# Side-chain recognition between a minibinder and a Meloidogyne BRO1 domain protein

The target was a BRO1 domain-containing protein from Meloidogyne, the root-knot nematodes, and the sequence used may represent only one domain. The site was a largely helical surface, bordered by loops and short strands, that mixed nonpolar and charged side chains.

Target sequence: MEGMPRAPMVAPDMRVPSQAFPEQLRPAIKEYIASHFHDNPNKYDSSLDELEHLRTVVSHCRADVEAICISKRYFAQLSMMKKRFPMEEHDPISIPFAWTDRGFDLMNIYEDVNFEMCCVMLNIGVAHALVAADESRLEMDISSLTFT

Starting minibinder, 93 residues: ERSRKFFSSKEEMLEFLLQVARYFYGQYQDKNDDKADALLAALLRLIEIIASSDDDDEDDDEFFAALLDKLLDALADIFGDDDDDDDYDLFDR

The two are predicted to dock like this:
């Protein structure tokens, strides 16, 4: 791992979203519902509220069983949304998803729901590893800093 | 053109998938969970397919997009427990 030459394996490497919920998501989805499905977009406010709740929990980057469950649920909603709303790169719904790699302190922004899903997937994996090794993980985090 | 994909090469996608596999490997080792085993096997199979592909040009973009889509769909099935209830699709109306 050349980005961190001292660590034999980089400690859990969560991506951190720049905000709890992308500001453009609600108006973009509602506009698409009105203009392409010809349906009342306000009928979906409760669905958007729930989606926002799920992502807010995901945005906290927690590594516990409850957060993992919620993150998996959010991932599943994105998978289903991707099939109904054209949210991939070059698609009509252009929502920027911004995530920071803790290792680089570098924000990556892509207008592609697949990027959002990849970041969530990675964080679920990191969270699983942390939960599975809560005793050893704490010691590993400390030893990564101390060499011992 | 080059800014339209967060995986701009086969090597970048492989590095990402290997990172994911490394973290999920701990889940497999620790819990002996059938779902974790299935996820790890699927992920390793995808990595093997990508690593053994002969793509060195224009087929890469469509190939990577198709593989990524399959991976994300497989993960959604595994994470959702494949529980039947599409009733929890927030936008199914």
């Amino acid at each position: 791992m050349e980005g961190m030459p001292r660590a034999p394996m980089v400690a859990p490497d969560m991506r951190v979203p720049s905000q709890a919920f992308p500001e453009q998501l609600r108006p973009a989805i509602k506009e698409y519902i009105a203009s392409h499905f010809h349906d009342n977009p306000n009928k979906y406010d409760s669905s958007l509220d729930e989606l926002e709740h799920l992502r807010t929990v995901v945005s906290h980057c927690r590594a516990d069983v409850e957060a993992i469950c919620i993150s998996k649920r959010y991932f599943a909603q994105l998978s289903m949304m991707k099939k109904r709303f054209p949210m991939e790169e070059h698609d009509p719904i252009s929502i920027p998803f911004a995530w920071t790699d803790r290792g680089f302190d570098l924000m990556n922004i892509y207008e592609d729901v697949n990027f959002e899903m990849c970041c969530v997937m990675l964080n679920i994996g990191v969270a699983h590893a942390l939960v599975a090794a809560d005793e050893s993980r704490l010691e590993m985090d400390i030893s990564s800093l101390t060499f011992t | 053109e080059r800014s339209r994909k967060f995986f701009s090469s086969k090597e970048e996608m492989l590095e990402f998938l290997l990172q994911v596999a490394r973290y999920f490997y701990g889940q497999y080792q620790d819990k002996n969970d059938d779902k974790a085993d299935a996820l790890l096997a699927a992920l390793l199979r995808l990595i093997e397919i990508i690593a053994s592909s002969d793509d060195d040009d224009e087929d890469d973009d469509e190939f990577f997009a198709a593989l990524l889509d399959k991976l994300l769909d497989a993960l959604a099935d595994i994470f959702g427990d494949d529980d039947d209830d599409d009733d929890y699709d927030l936008f199914d109306r």

Nothing was assayed: all structures and effects on binding were model predictions. Each step made one or more substitutions in the reference, meaning the best design up to that point, and was judged against it.

## 1. R22->N

Binder R22, in helix 1, had no steady contact with the target. In the R22->N variant, the binder's predicted hold on the target was essentially unchanged, and the substitution was not retained. Asparagine found no lasting partner either, which suggested that the interface made little use of the charge or length of this side chain.

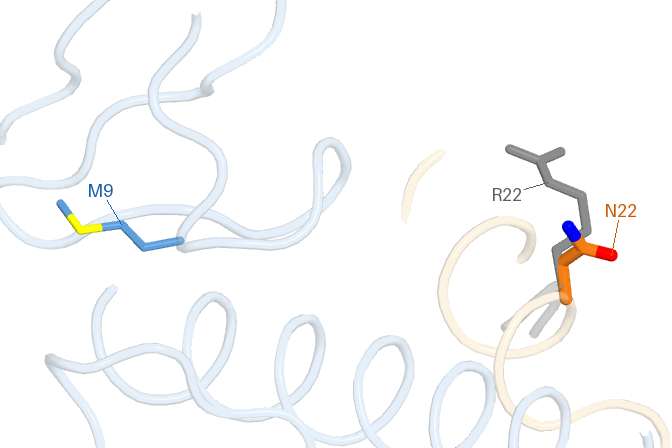
R22->N near target M9, with the old side chain in gray, the new one in orange and target residues in blue. The close-ups each come from a single predicted structure, whose polar contacts are dashed; the text follows the consensus of the predictions, so the two can differ.

## 2. Y88->N

Binder Y88, in the C-terminal loop, formed a backbone hydrogen bond with target Q77. When Y88->N was evaluated, the resulting design was predicted to bind about as tightly as the reference, which stayed in place. N88 kept the same bond. An interaction made through the backbone can survive a change of side chain, and the aromatic ring appeared dispensable.

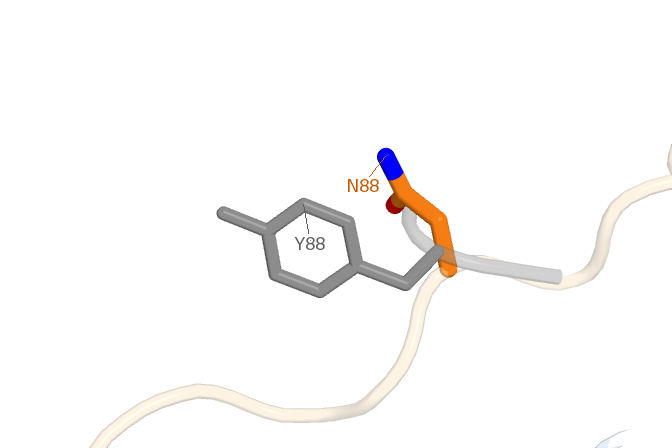
Y88->N, with no target residue near enough to be drawn.

## 3. F79->E

Binder F79, in helix 3, lay against target K72, F75 and I124. The F79->E variant was predicted to bind less well and was dropped. It could not be placed reliably on the target, so its contacts were unknown. Although glutamate might in principle have paired with target K72, losing the ring and bringing a charge beside nonpolar side chains probably cost more.

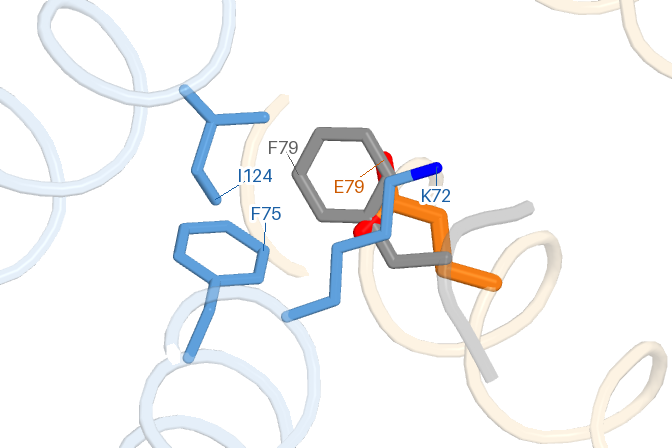
F79->E beside target K72, F75 and I124.

## 4. F79->Y

The same binder phenylalanine, resting on target K72, F75 and I124, was replaced by tyrosine. Compared with the reference, F79->Y was predicted to preserve affinity, and it was not adopted.

Y79 kept those partners. Elsewhere, binder F16 reached target R15, binder V20 replaced binder Q19 against target L122, and binder Y23 gained a hydrogen bond to target D13, all without net benefit. Together with the glutamate result, this suggested that position 79 favored a broad, uncharged ring and could accommodate a hydroxyl.

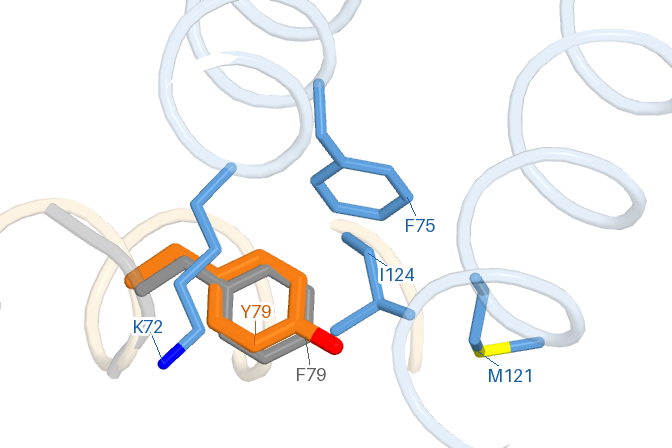
F79->Y among target K72, F75, M121 and I124.

## 5. R4->H and Y23->K

Binder R4, in the N-terminal loop, had no persistent partner, while Y23 in helix 1 covered target G125 and V126. The two substitutions were modelled together and appeared to impair binding, so neither was kept.

H4 only grazed target E89, and K23 still lay over target G125 and V126. Glycine leaves a shallow opening on a helix surface, which a flat ring may cover better than a flexible, charged lysine. That made position 23 the likelier cause, though it was not tested alone.

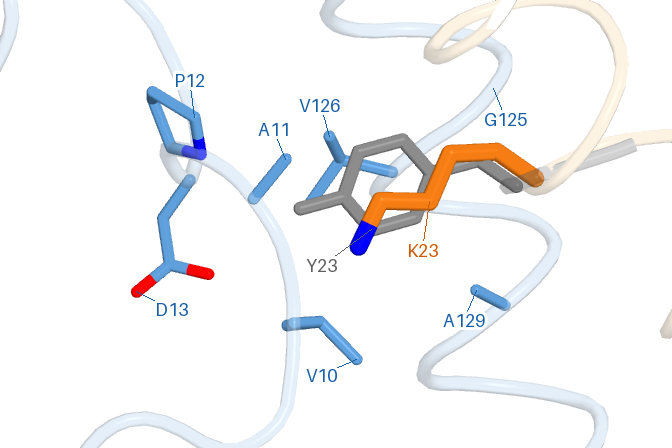
Y23->K near target G125, V126 and A129 and the stretch from V10 to D13.

## 6. D30->L and R93->Q

Binder D30, in the loop after helix 1, made no steady contact, and the terminal R93 only brushed target Y44. With D30->L and R93->Q, the computed hold on the target stayed about the same, and the reference stood. L30 remained unengaged and Q93 was still marginal at target Y44, while binder F6 lost contact with target D112. Both substituted positions seemed too peripheral to matter much.

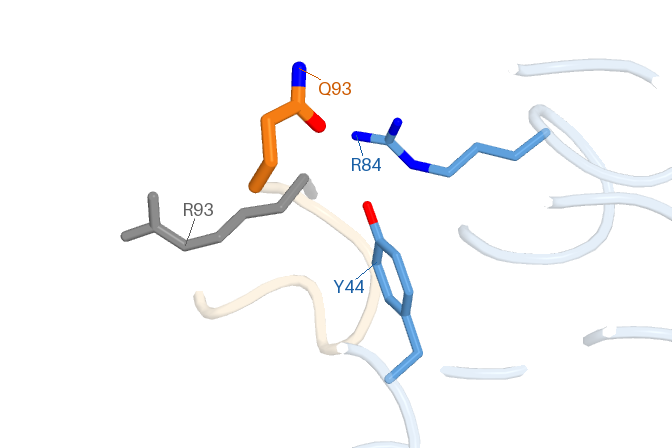
R93->Q near target Y44 and R84.

## 7. V20->L, L71->Y, L72->E and D73->E

Binder V20, in helix 1, rested on target M121. In helix 3, binder L71 skimmed that methionine, L72 nestled among target F75, N114, M117, C118 and M121, and D73 lightly met target S79 and K83. Evaluated together, these substitutions gave a far looser predicted binder than the reference and were discarded.

No dependable binding geometry emerged. L72->E was the chief suspect, since a carboxylate in a mostly nonpolar pocket gives up its surrounding water for little return. The larger side chains at binder positions 20 and 71 might also have crowded target M121, and the effects could not be separated.

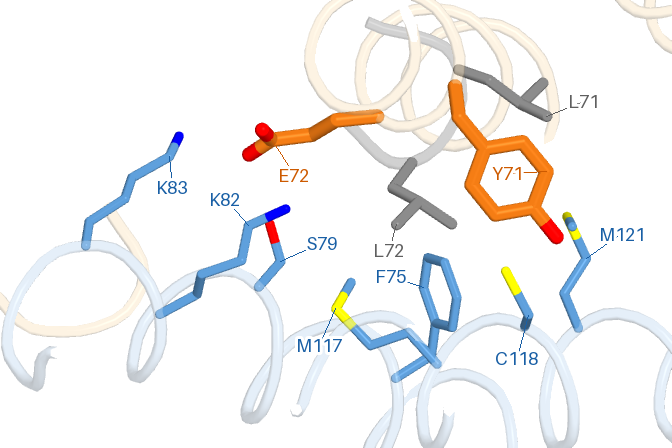
L72->E and L71->Y, with the variant laid onto the earlier design's pose, near target F75, S79, K82, K83, M117, C118 and M121.

## 8. F6->S and D89->S

Binder F6, in the N-terminal loop, sat against target Y110, D112, N114 and F115. In the C-terminal loop, binder D89 touched target M80 and formed a salt bridge with target R84. The double serine variant was predicted to bind far worse and was rejected.

Its position on the target was uncertain. Serine offered neither the nonpolar surface of phenylalanine nor the charge of aspartate, so both ends of the binder may have lost an attachment. Either substitution could have dominated.

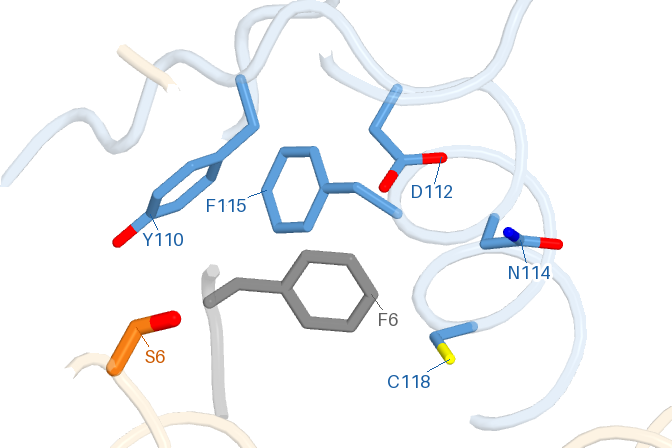
F6->S, with the variant laid onto the earlier design's pose, beside target Y110, D112, N114, F115 and C118.

## 9. F91->D

Binder F91, in the C-terminal loop, occupied a pocket lined by target Y44, S47, L48, M81 and F85. Relative to the reference, F91->D was predicted to reduce affinity, and phenylalanine was retained. The variant yielded no trustworthy arrangement of the complex. A short, charged aspartate presumably could not fill this largely hydrophobic pocket or readily tolerate burial there.

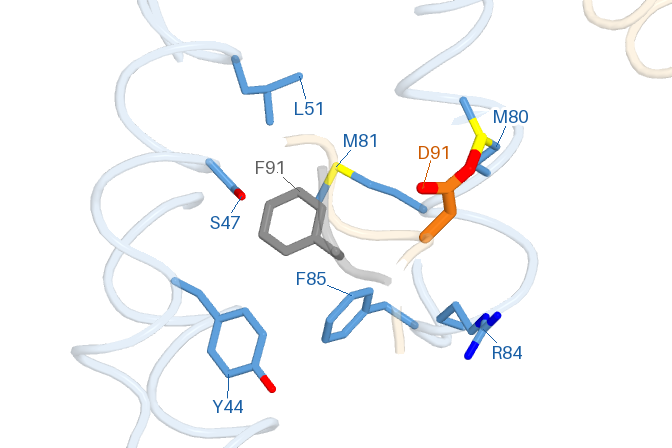
F91->D among target Y44, S47, L51, M80, M81, R84 and F85.

## 10. Q27->A and D69->S

Binder Q27, in helix 1, lay against target H128 and hydrogen-bonded to it. Binder D69, in helix 3, formed a salt bridge with target K82 but also sat close to the negative target E88. Modelled as a pair, Q27->A and D69->S appeared to enhance binding, and the variant became the reference.

A27 still touched target H128, though the hydrogen bond was gone. S69 hydrogen-bonded to target K82, E88 and N114, and its backbone also engaged K82. Binder V20, F24 and F79 gained contact with target L122, H128 and M121, respectively, while binder F16 and L72 lost it with M121.

A neutral hydroxyl can donate and accept hydrogen bonds, so serine plausibly suited this patch of mixed charge and relieved the repulsion from target E88. Alanine may have helped too, and neither was tested alone.

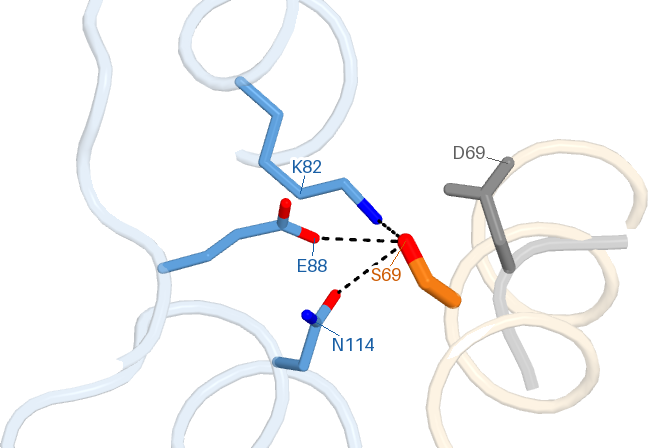
D69->S beside target K82, E88 and N114.

## 11. L75->V

Binder L75, in helix 3, pressed against target F75 and M121. In the L75->V variant, the predicted hold on the target was far stronger, and this design became the reference.

Valine kept the same partners. Elsewhere, binder K5 lost a backbone hydrogen bond to target Y110, and binder Y23 drew away from target A129. The shorter side chain may have let the helix seat more comfortably, but the contacts did not explain so large a gain.

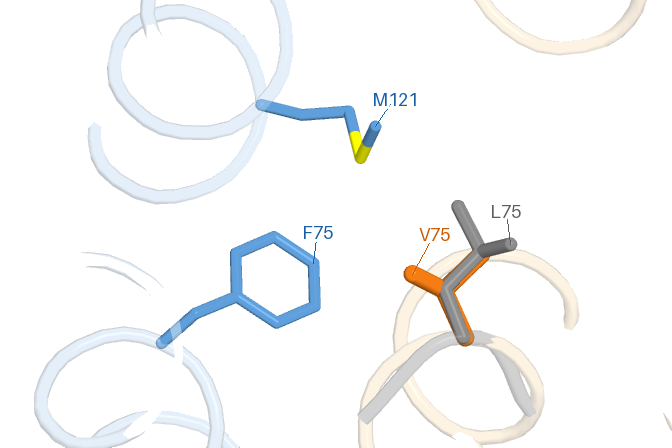
L75->V against target F75 and M121.

## 12. D30->L

Binder loop residue D30 still lacked a steady partner. Evaluated alone, D30->L gave a binder predicted to be about as tight as the reference, and it was set aside. Leucine made only glancing contact with target S136. As in step 6, added nonpolar surface seemed of little use without a pocket to receive it.

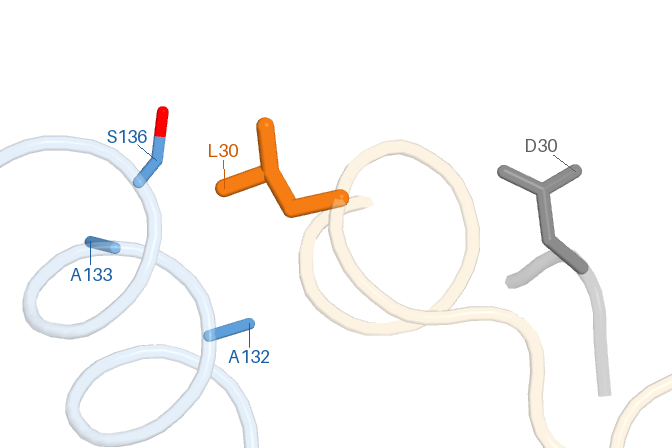
D30->L near target A132, A133 and S136, with the old binder laid onto the new pose.

## 13. F6->I

In the reference, binder F6 contacted target Y110, D112, N114, F115 and C118. The F6->I variant brought no clear predicted gain or loss and was not carried forward.

Isoleucine stayed against target D112, N114 and F115 but no longer reached Y110 or C118. An aromatic ring therefore seemed unnecessary here. Nonpolar bulk might have been enough, although the serine of step 8 was never tested alone.

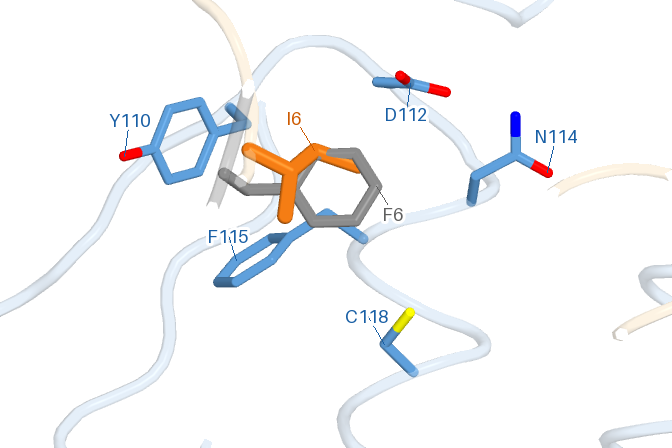
F6->I beside target Y110, D112, N114, F115 and C118.

## 14. Q19->V

Binder Q19, in helix 1, lay along target L122. Compared with the reference, Q19->V was predicted to reduce affinity sharply, and it was rejected.

Valine touched target P12 instead of L122, and distant binder Y88 picked up target R73. A short side chain branched close to the backbone may have lacked the reach needed here, though these modest contact changes did not account for the size of the loss.

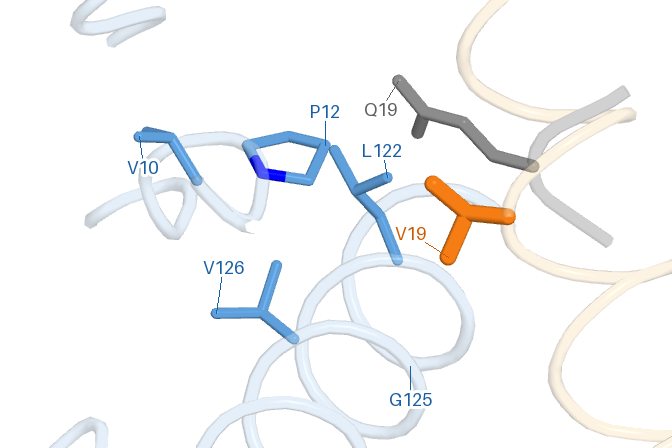
Q19->V near target V10, P12, L122, G125 and V126.

## 15. Q19->K, K35->E, D37->L and D85->I

Binder Q19 rested on target L122, whereas K35 and D37 in helix 2 and D85 in the C-terminal loop had no steady contacts. Modelled together, these substitutions appeared to enhance binding, and all passed into the new reference.

K19 kept the contact with target L122, lay against target D13 and formed a salt bridge with it, despite the nearby positive target R15. Unlike valine, lysine preserved a long, flexible stem like that of glutamine. Binder E35 formed a salt bridge with target K72, and binder I85 settled against target C69, K72 and R73, while L37 stayed unengaged. Charge pairing and added packing could both have contributed, but no single substitution could be credited.

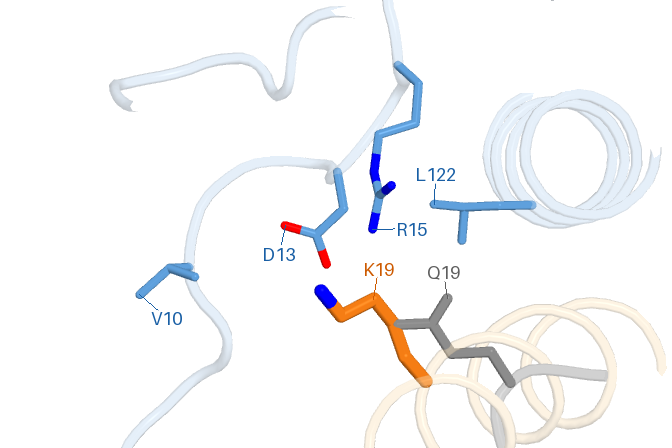
Q19->K near target V10, D13, R15 and L122.

## 16. S3->K

Binder S3, in the N-terminal loop, had no lasting contact with the target. In the S3->K variant, the predicted hold was about the same, and serine was kept. Lysine merely brushed target H90 and formed no salt bridge, which probably left its charge with little to contribute.

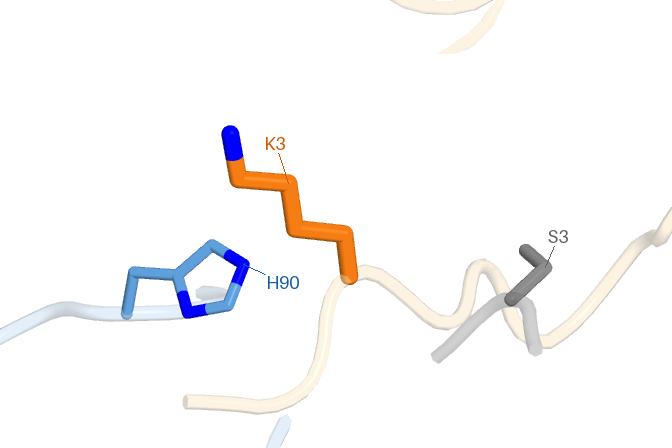
S3->K near target H90, with the old binder laid onto the new pose.

## The resulting design and what the target favored

The best design overall was that of step 15, which carried Q19->K, Q27->A, K35->E, D37->L, D69->S, L75->V and D85->I. It was predicted to bind far better than the starting design, with a confidently modelled interface.

Final sequence: ERSRKFFSSKEEMLEFLLKVARYFYGAYQDKNDDEALALLAALLRLIEIIASSDDDDEDDDEFFAALLSKLLDAVADIFGDDDDIDDYDLFDR

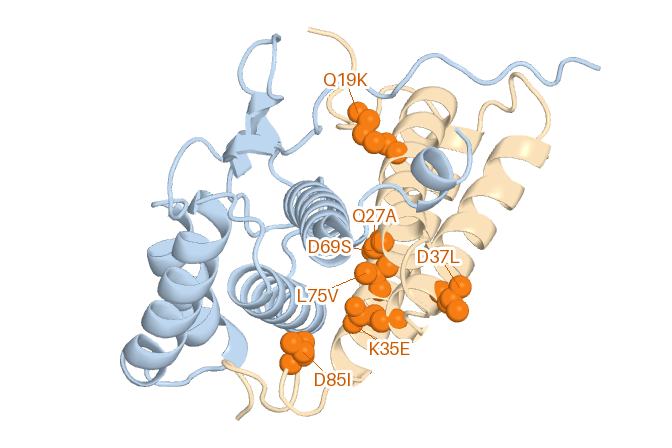
The final complex, with the target in pale blue, the binder in pale orange and side chains that differ from the start as orange spheres.

The predictions favored a nonpolar core against target F75, C118, M121, L122 and I124, supplied by binder F16, V20, F24, L68, L72, V75 and F79. Valine was much preferred to leucine at binder position 75, and either phenylalanine or tyrosine served at 79. Outside this core, binder F91 filled the pocket around target L48, M81 and F85, Y23 covered target G125 and V126, and position 6 accepted phenylalanine or isoleucine against target F115.

Around these patches, the favored designs matched polar side chains to their neighbors. Binder S69 sat between target K82 and E88, K19 paired with target D13, E35 with target K72, and D89 and D92 with target R84. Binder I85 added packing beside target C69. The substitutions among these were introduced in groups, so their individual worth remained uncertain.

Changes at binder positions 3, 22, 30, 88 and 93 made little predicted difference. The predictions argued against acidic residues at binder positions 79 and 91 and against valine at 19. With less certainty, because other substitutions accompanied them, they also disfavored glutamate at 72, lysine at 23, and serine at 6 or 89.